# Fitting an antibody to the face of a helical bundle

A helical surface that mixes oily and charged side chains poses a chemical problem: a binder has to cover the hydrophobic patches without stranding the nearby charges away from water. The target here is a four helix bundle protein from Okeania sp. KiyG1, and the binder is an antibody Fv.

Target sequence: MRESEYAESRADFVHQLRIAIKEANETQYWLELLHQADYINKKGFKSINQDCIEVIKILIAIIKSTTKNNY

Starting design: VH: EVQLVQSGAELKKPGESLKISCKASGYGSPLYFLVWVRQMPGEGLEWMGSILIANSIKRYSLSFEGRVTFSVDKSTTTAYLQWSSLKVSDSAIYYCARLGSSKSLNIYFAPWGQGTLVTVSS VL: DIVMTQSPSSLSASVGDRVTITCRASQSISDYLNWYQQKPGKAPKVLIYAASSLQSGIPSRFSGSGSGSHFTLTISSLQPEDFATYYCQESYDVIDITFGQGTKVEIK

Here is the predicted structure of the unmutated complex.
């Protein structure tokens, strides 16, 4: 893999992670709607919602790390 | 609570393909990052790359780009590490681990799988 | 790439000794440094994150200090179960991660 292609893949990876944050936020919204409509019970909602929170924290941490390194 | 269970030891010959697995036990979603780490005999830890299980967004380390493939079966929450043609120098223990974060957003690896020993010899 | 250099590569010490392991980064990494313990035949486990924060369930005899490019892991009173290899790992660039080469601690 060429050096310029590796640098582009780093930037592309960060871009994909920013999209993933948006998708995770939408997932939390849909989880709430499904719970309010009784499609998932309280235990199932709490477990999946905590997974969403955790992955969003990790995505934010990765992006902040990458942005910090570029300054 | 979550455990990562890796597939069993492998004894292979050079040129053979191989696919090893890492599976989260118990109830779990695909909403996490998994890392692969190599440890060659008597040596330290090498990060091979990371993959977001839910959508297969992945990053290989420069040393491993083009040498291995990460993949995921989301229906079973199983991650795979694959070689198309093994070399003797691929003999190592391969770990999977999850990315975790602190409240201050520090990233670390926990939990770890138990490791898969891969031995490649003629 | 950030190069992480540990010292010493190995040491022998007696139960009860104070042990110090150092880790240096090739550039400043603020406090984005983790310490792992790996016992023979076992997977690594995290001891310390953010240079000085003790992971839940880790004995208080383990402590970390430092910031920037120089870090230490201290075991205040070495126990028989502390026989292991210790690794530092930078978490400053978490999409191009590097580990130190390891420090093996042997108990006399």
């Amino acid at each position: 893999m060429r050096e310029s292609e590796y640098a582009e893949s780093r930037a592309d990876f960060v871009h994909q992670l920013r999209i993933a944050i948006k998708e995770a936020n939408e997932t939390q919204y849909w989880l709430e709607l499904l719970h309010q409509a009784d499609y998932i019970n309280k235990k199932g909602f709490k477990s999946i919602n905590q997974d969403c929170i955790e992955v969003i924290k990790i995505l934010i941490a990765i992006i902040k790390s990458t942005t910090k390194n570029n300054y | 609570e979550v455990q990562l269970v890796q597939s069993g030891a492998e004894l292979k010959k050079p040129g053979e393909s191989l696919k090893i697995s890492c599976k989260a036990s118990g109830y779990g979603s695909p909403l996490y990052f998994l890392v692969w780490v190599r440890q060659m005999p008597g040596e330290g830890l090498e990060w091979m790359g990371s993959i977001l299980i839910a959508n297969s967004i992945k990053r290989y380390s420069l040393s491993f780009e083009g040498r291995v493939t990460f993949s995921v079966d989301k229906s079973t929450t199983t991650a795979y590490l694959q070689w198309s043609s093994l070399k003797v120098s691929d003999s190592a223990i391969y770990y999977c681990a999850r990315l975790g974060s602190s409240k201050s957003l520090n990233i670390y690896f926990a939990p770890w799988g138990q490791g898969t020993l891969v031995t490649v010899s003629s | 790439d950030i190069v992480m250099t540990q010292s010493p590569s190995s040491l022998s010490a007696s139960v009860g000794d104070r042990v110090t392991i150092t880790c240096r980064a090739s550039q400043s990494i603020s406090d984005y440094l983790n310490w792992y313990q790996q016992k023979p035949g076992k997977a690594p486990k995290v001891l310390i994150y953010a240079a000085s924060s003790l992971q839940s369930g880790i004995p208080s005899r383990f402590s970390g200090s430092g910031s920037g490019s120089h870090f230490t892991l201290t075991i205040s009173s070495l126990q028989p179960e502390d026989f292991a290899t210790y690794y530092c790992q930078e978490s400053y660039d978490v999409i191009d991660i590097t580990f130190g080469q390891g420090t093996k601690v042997e108990i006399k």

All structures and outcomes here come from computation, and none from experiment. Each trial alters the parent, meaning the best design so far. Binder residues carry the prefix VH or VL and are numbered sequentially along each chain, while residues without a prefix belong to the target.

## The light chain edge and the base of CDR-H1

Trial 1 makes two changes in CDR-L3, VL D93→N and VL I95→L. The aspartate forms a salt bridge with R10, and the isoleucine rests against R10, F13 and T66. Together, the changes keep predicted affinity at about the parent's level. VL N93 hydrogen bonds to N69, and VL L95 retains F13 and T66, but both let go of R10. Either that salt bridge is worth little or new contacts make up for it. The parent stays.

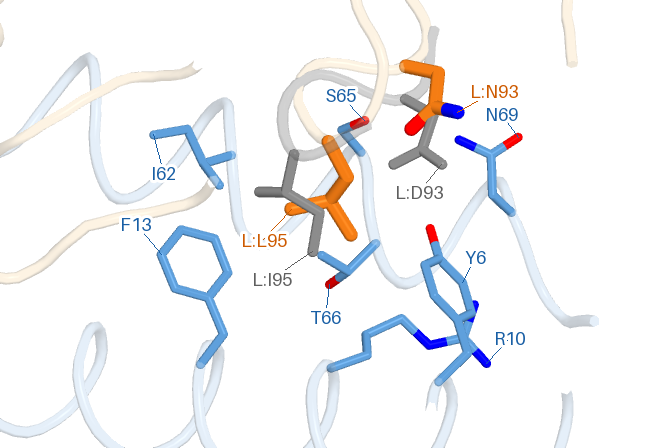
VL D93→N and VL I95→L near R10, F13, T66 and N69, with old side chains in gray, new ones in orange and target residues in blue. Only one of the repeated predictions is pictured each time, with dashes for its possible hydrogen bonds; the description keeps to bonds found in a majority of the models.

Trial 2 tries VH L34→I in CDR-H1, where the leucine makes no lasting contact with the target. With isoleucine in place, the model has the binder underperforming the parent, so the change is dropped. No reliable bound arrangement emerges, and contacts cannot explain the loss. Branching closer to the backbone may disturb the packing that supports the loop.

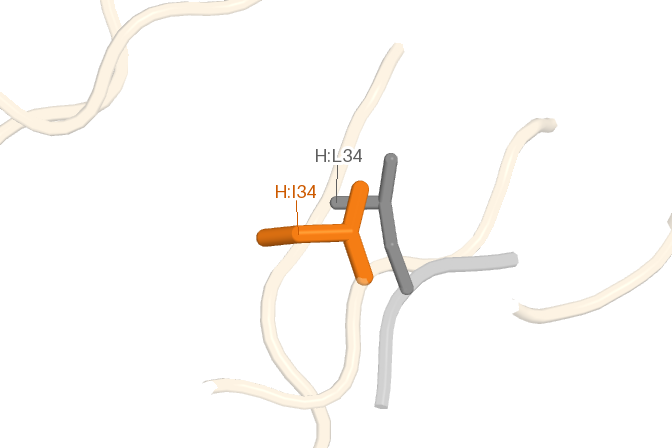
VH L34→I, with no target residue near enough to draw.

## The heavy chain loops along the helices

Trial 3 combines VH G100→R and VH K103→D in CDR-H3. The glycine only grazes I58, and the lysine has no steady partner. The pair makes for a better predicted binder and is carried forward. VH R100 lies against E54 and forms a salt bridge with it, while VH D103 pairs with K57. The unchanged VH R98 also gains salt bridges to D51 and E54. Matching the loop's charges to those on the helix probably helps, though neither change can be credited alone.

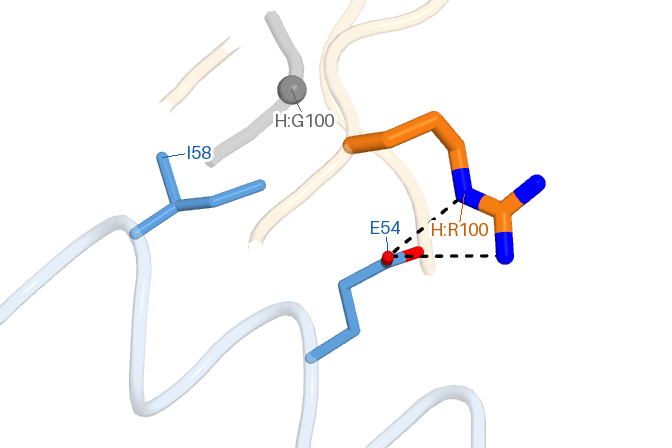
VH G100→R beside E54 and I58.

Trial 4 pairs VH S29→A in CDR-H1 with VH R100→N. The serine makes light contact with D51, and the arginine bridges to E54. This variant is expected to come out far behind the parent and is set aside. The model cannot place it on the target with confidence. Removing both a hydroxyl and a positive charge beside these acidic residues is a plausible cause, but their shares are unknown.

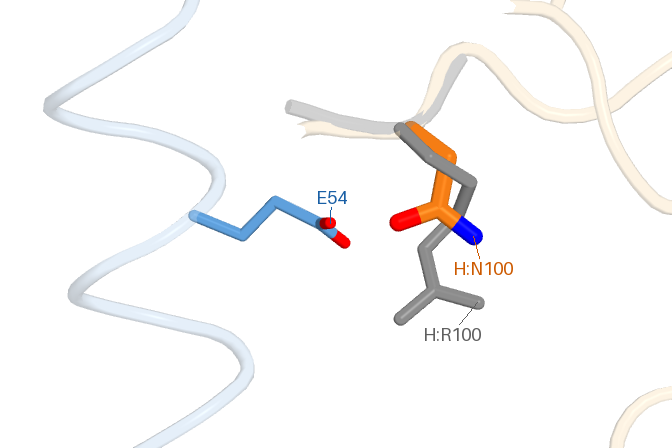
VH R100→N near E54, with the variant overlaid on the parent's bound structure.

Trial 5 introduces VH N55→W in CDR-H2 and VH D103→Y. The asparagine brushes A20 and E23, and the aspartate pairs with K57. Predicted affinity holds near the parent's, and neither change is kept. The tryptophan covers A20, E23 and A24 and hydrogen bonds to E23, while the tyrosine scarcely reaches K57. New packing may offset the lost salt bridge, or both may matter little.

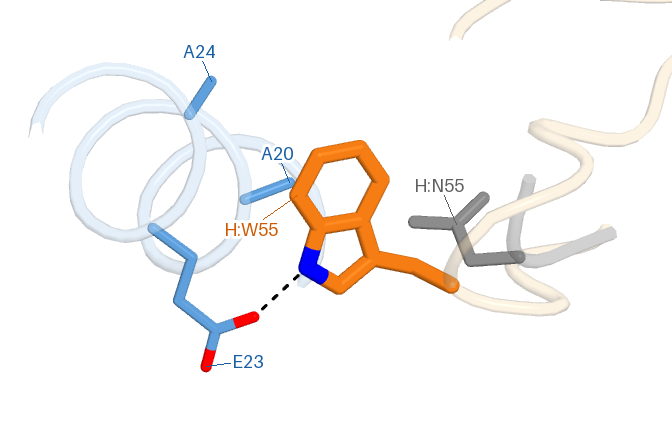
VH N55→W beside A20, E23 and A24.

Trial 6 replaces two leucines with aromatics: VH L31→F in CDR-H1 and VH L52→Y in CDR-H2. In the parent, the first touches D51 and the second V55. With both rings in place, the binder is predicted to outbind the parent and takes over that role. VH F31 spreads across T27, I48, D51 and C52, and VH Y52 keeps V55 while reaching A20. The larger side chains likely fill space between the helices that leucine leaves open, although this trial does not separate their effects.

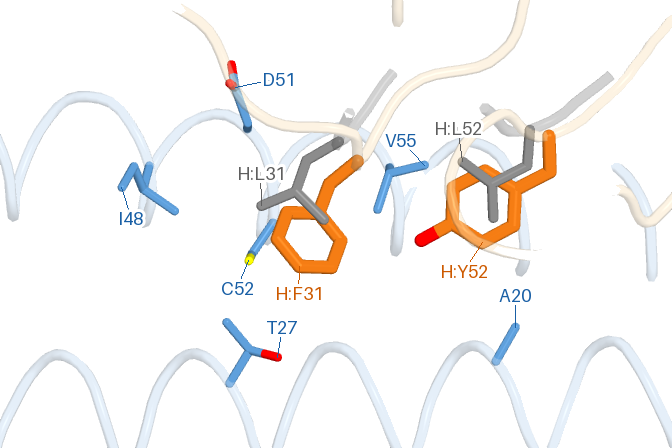
VH L31→F and VH L52→Y among A20, T27, I48, D51, C52 and V55.

Trial 7 tests VH S29→E alone. The serine now sits against D51 and hydrogen bonds to it. Glutamate makes for a worse binder in the model and is not retained. It loses D51 and leans on I48 instead. The likely reason is that a carboxylate cannot replace the hydroxyl as a hydrogen bond donor, and is also repelled by the aspartate.

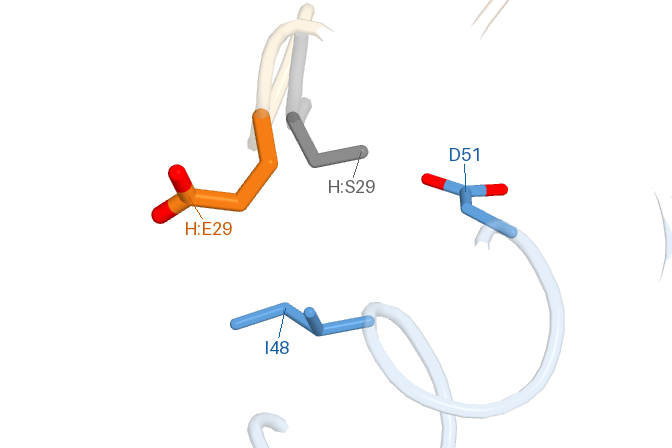
VH S29→E near I48 and D51.

Trial 8 adds positive charge through VH Y32→K in CDR-H1 and VH S102→R in CDR-H3. The old residues have only glancing contact with V55 and K57, respectively. The variant is predicted to finish level with the parent, which remains in place. VH K32 forms a salt bridge with D51, and VH R102 has a backbone hydrogen bond with K57, but VH D103 loses its bridge to that lysine. Trading one ion pair for another may leave little net gain.

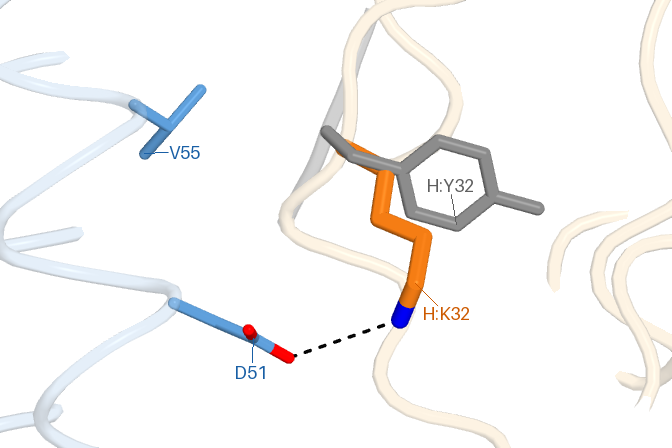
VH Y32→K near D51 and V55.

Trial 9 makes VH R100→I and VH D103→S, replacing the residues that bridge to E54 and K57. These changes lower predicted affinity relative to the parent and are discarded. The isoleucine just skims I58, the serine finds no stable partner, and VH R98 loses its bridges to D51 and E54. Because trials 5 and 8 give up the K57 bridge without a net penalty, the broken network around the acidic residues is the likelier cause.

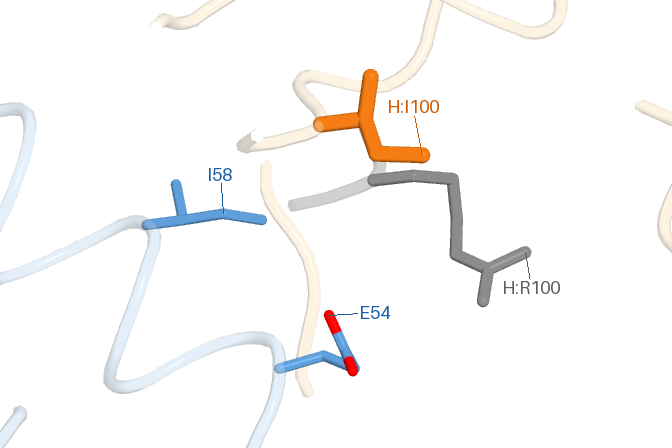
VH R100→I near E54 and I58.

Trial 10 tries VH K58→Q in CDR-H2, where the lysine is at the fringe of F13. With glutamine in place, the modelled binder appears to match the parent, and the lysine stays. Contact with F13 is just as faint as before, which suggests that this side chain and its charge contribute little.

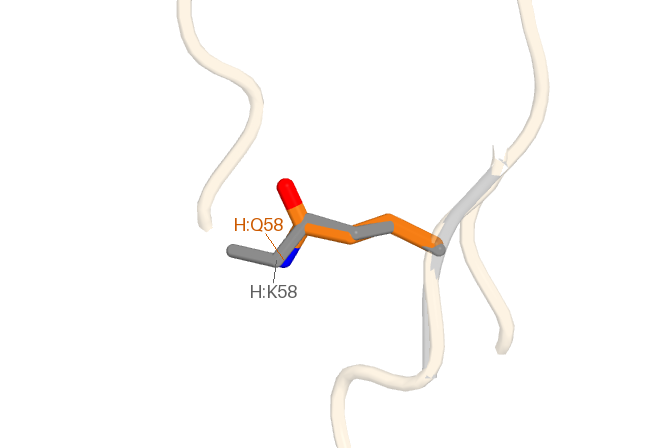
VH K58→Q, with no target residue within drawing range.

Trial 11 installs two lysines, VH S29→K and VH R100→K. The serine hydrogen bonds to D51, and the arginine pairs with E54. The combination makes for a much worse predicted binder and goes no further. VH K100 preserves the salt bridge, but VH K29 lies against I48 and misses D51 despite its complementary charge. VH F31 also loses T27, and VH F33 loses V55. As glutamate shifts the same way in trial 7, a long side chain probably fits poorly at VH position 29, though a cost from replacing the arginine cannot be excluded.

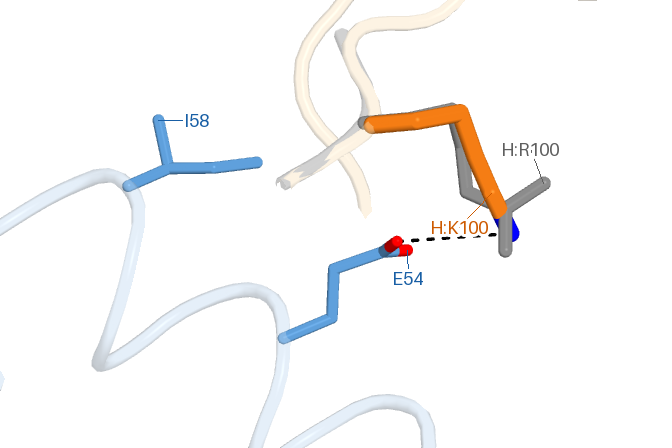
VH R100→K beside E54 and I58.

## CDR-H3 around target residue I58

Trial 12 tests VH L99→N, at a leucine that nestles against I58. The variant is expected to fall far behind the parent, so leucine is retained. No dependable model of the complex results. Asparagine is close to leucine in size, so the likely problem is a polar amide where I58 offers only hydrocarbon.

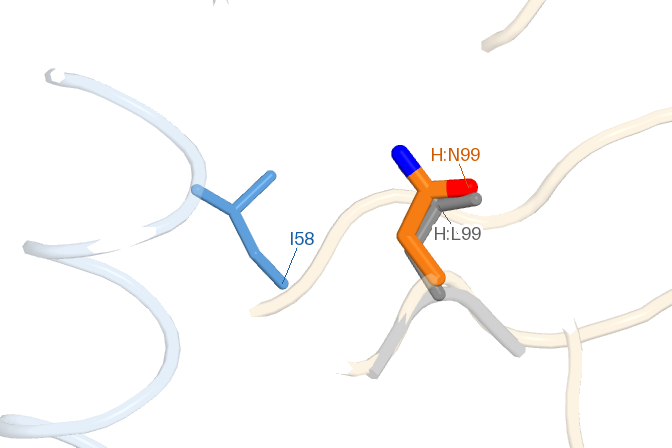
VH L99→N near I58, with the variant superimposed on the parent's complex.

Trial 13 makes VH S101→Y. The serine fits against K57 and I58 and has a backbone hydrogen bond with E54. Tyrosine sharply lowers predicted affinity and is not adopted. Its placement on the target is too uncertain to read contacts from. The loop runs close to the helix here, and there is probably no room for a ring.

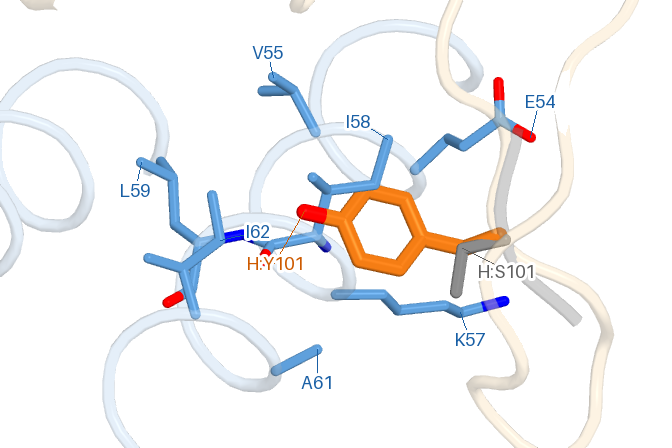
VH S101→Y overlaid on the parent's complex, among E54, V55, K57, I58 and A61.

Trial 14 tries VH S101→A, at the same serine beside E54, K57 and I58. With alanine in place, the binder is computed to outbind the parent, and the change is carried forward. The backbone hydrogen bond and the packing are the same as before, so the contacts do not explain the gain. One reading, consistent with the tyrosine result, is that this tight spot suits a small side chain and that alanine avoids the cost of burying a hydroxyl.

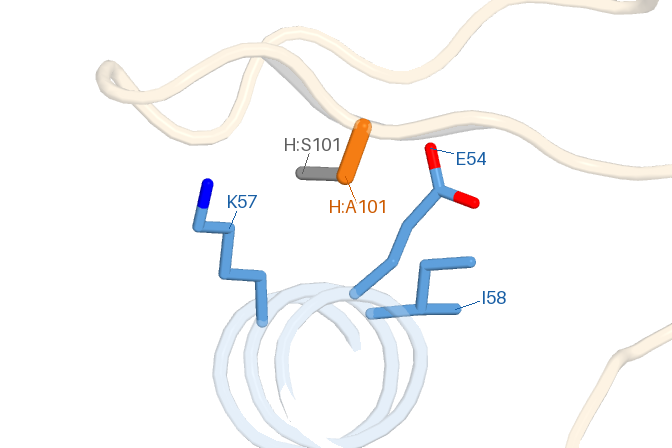
VH S101→A against E54, K57 and I58.

## CDR-H1 and CDR-H2 around target residue V55

Trial 15 makes VH F31→N, where the ring now contacts T27, I48, D51, C52 and V55. Asparagine makes for a far worse binder in the prediction, and phenylalanine stays. Of the old partners, only C52 remains. A short polar side chain apparently cannot fill this largely nonpolar hollow, in keeping with the gain when phenylalanine arrives in trial 6.

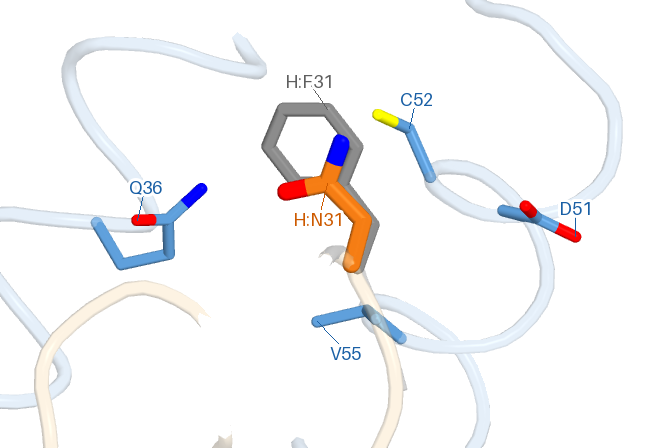
VH F31→N near D51, C52 and V55, with the parent overlaid on the variant's complex.

Trial 16 tests VH Y52→F, removing the hydroxyl from a ring that touches A20 and V55. The variant is predicted to land well behind the parent, a large loss, and tyrosine is kept. Phenylalanine holds V55 but loses A20. Other packing slips too: VH F33 leaves V55, VH I57 leaves L17 and VH A101 leaves I58. No hydrogen bond from the tyrosine to the target is seen, so its extra reach, which leucine also lacks, may be what seats the loops.

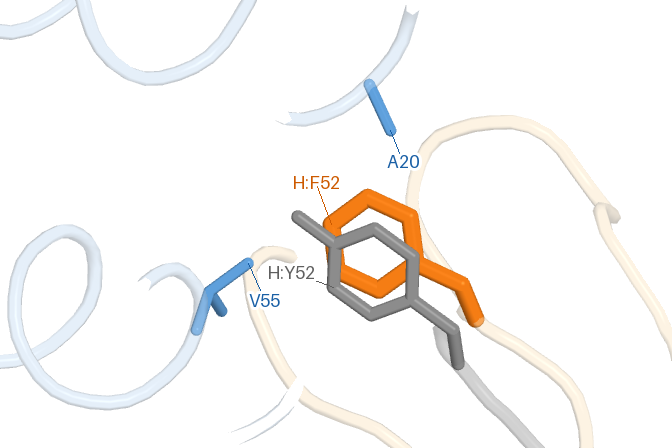
VH Y52→F near A20 and V55.

## What the target asks of a binder

The best design is the one from trial 14, carrying VH L31→F, L52→Y, G100→R, S101→A and K103→D with VL unchanged. It is predicted to bind far better than the starting design, and its modelled interface is moderately confident.

Final design: VH: EVQLVQSGAELKKPGESLKISCKASGYGSPFYFLVWVRQMPGEGLEWMGSIYIANSIKRYSLSFEGRVTFSVDKSTTTAYLQWSSLKVSDSAIYYCARLRASDSLNIYFAPWGQGTLVTVSS VL: DIVMTQSPSSLSASVGDRVTITCRASQSISDYLNWYQQKPGKAPKVLIYAASSLQSGIPSRFSGSGSGSHFTLTISSLQPEDFATYYCQESYDVIDITFGQGTKVEIK

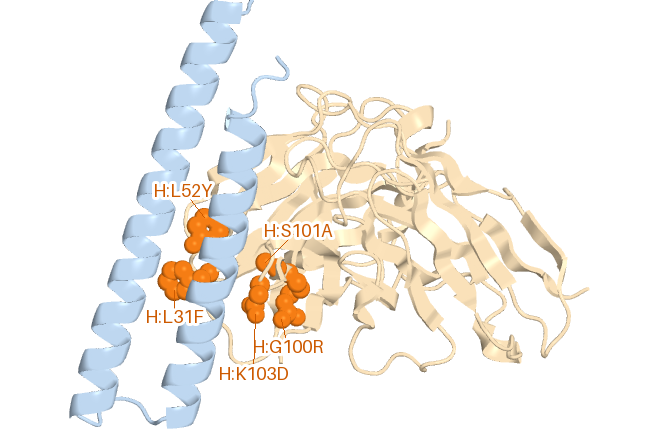
The whole final complex, with the target in pale blue, the binder in pale orange and side chains that differ from the start as orange spheres.

The predictions favor close hydrophobic packing between and along the helices. That means a large nonpolar ring at VH F31, tyrosine specifically at VH Y52, an oily side chain at VH L99 and a small nonpolar one at VH A101. VH F33, VH I57, VH I107 and VL V94 extend this surface, though no trial changes them.

Beside that patch, the predictions favor polar partners for D51 and E54: a short hydrogen bond donor at VH S29 and positive charge at VH R98 and VH R100, although VH R98 is never varied and VH R100 never alone. VH D103 complements K57 but seems more negotiable, as do VH K58 and the VL contacts with R10.

The models argue against polar replacements for VH F31 or VH L99, bulk at VH position 101, long charged side chains at VH position 29, and stripping the positive charge that faces E54. They also disfavor two changes that look conservative, VH L34→I and VH Y52→F.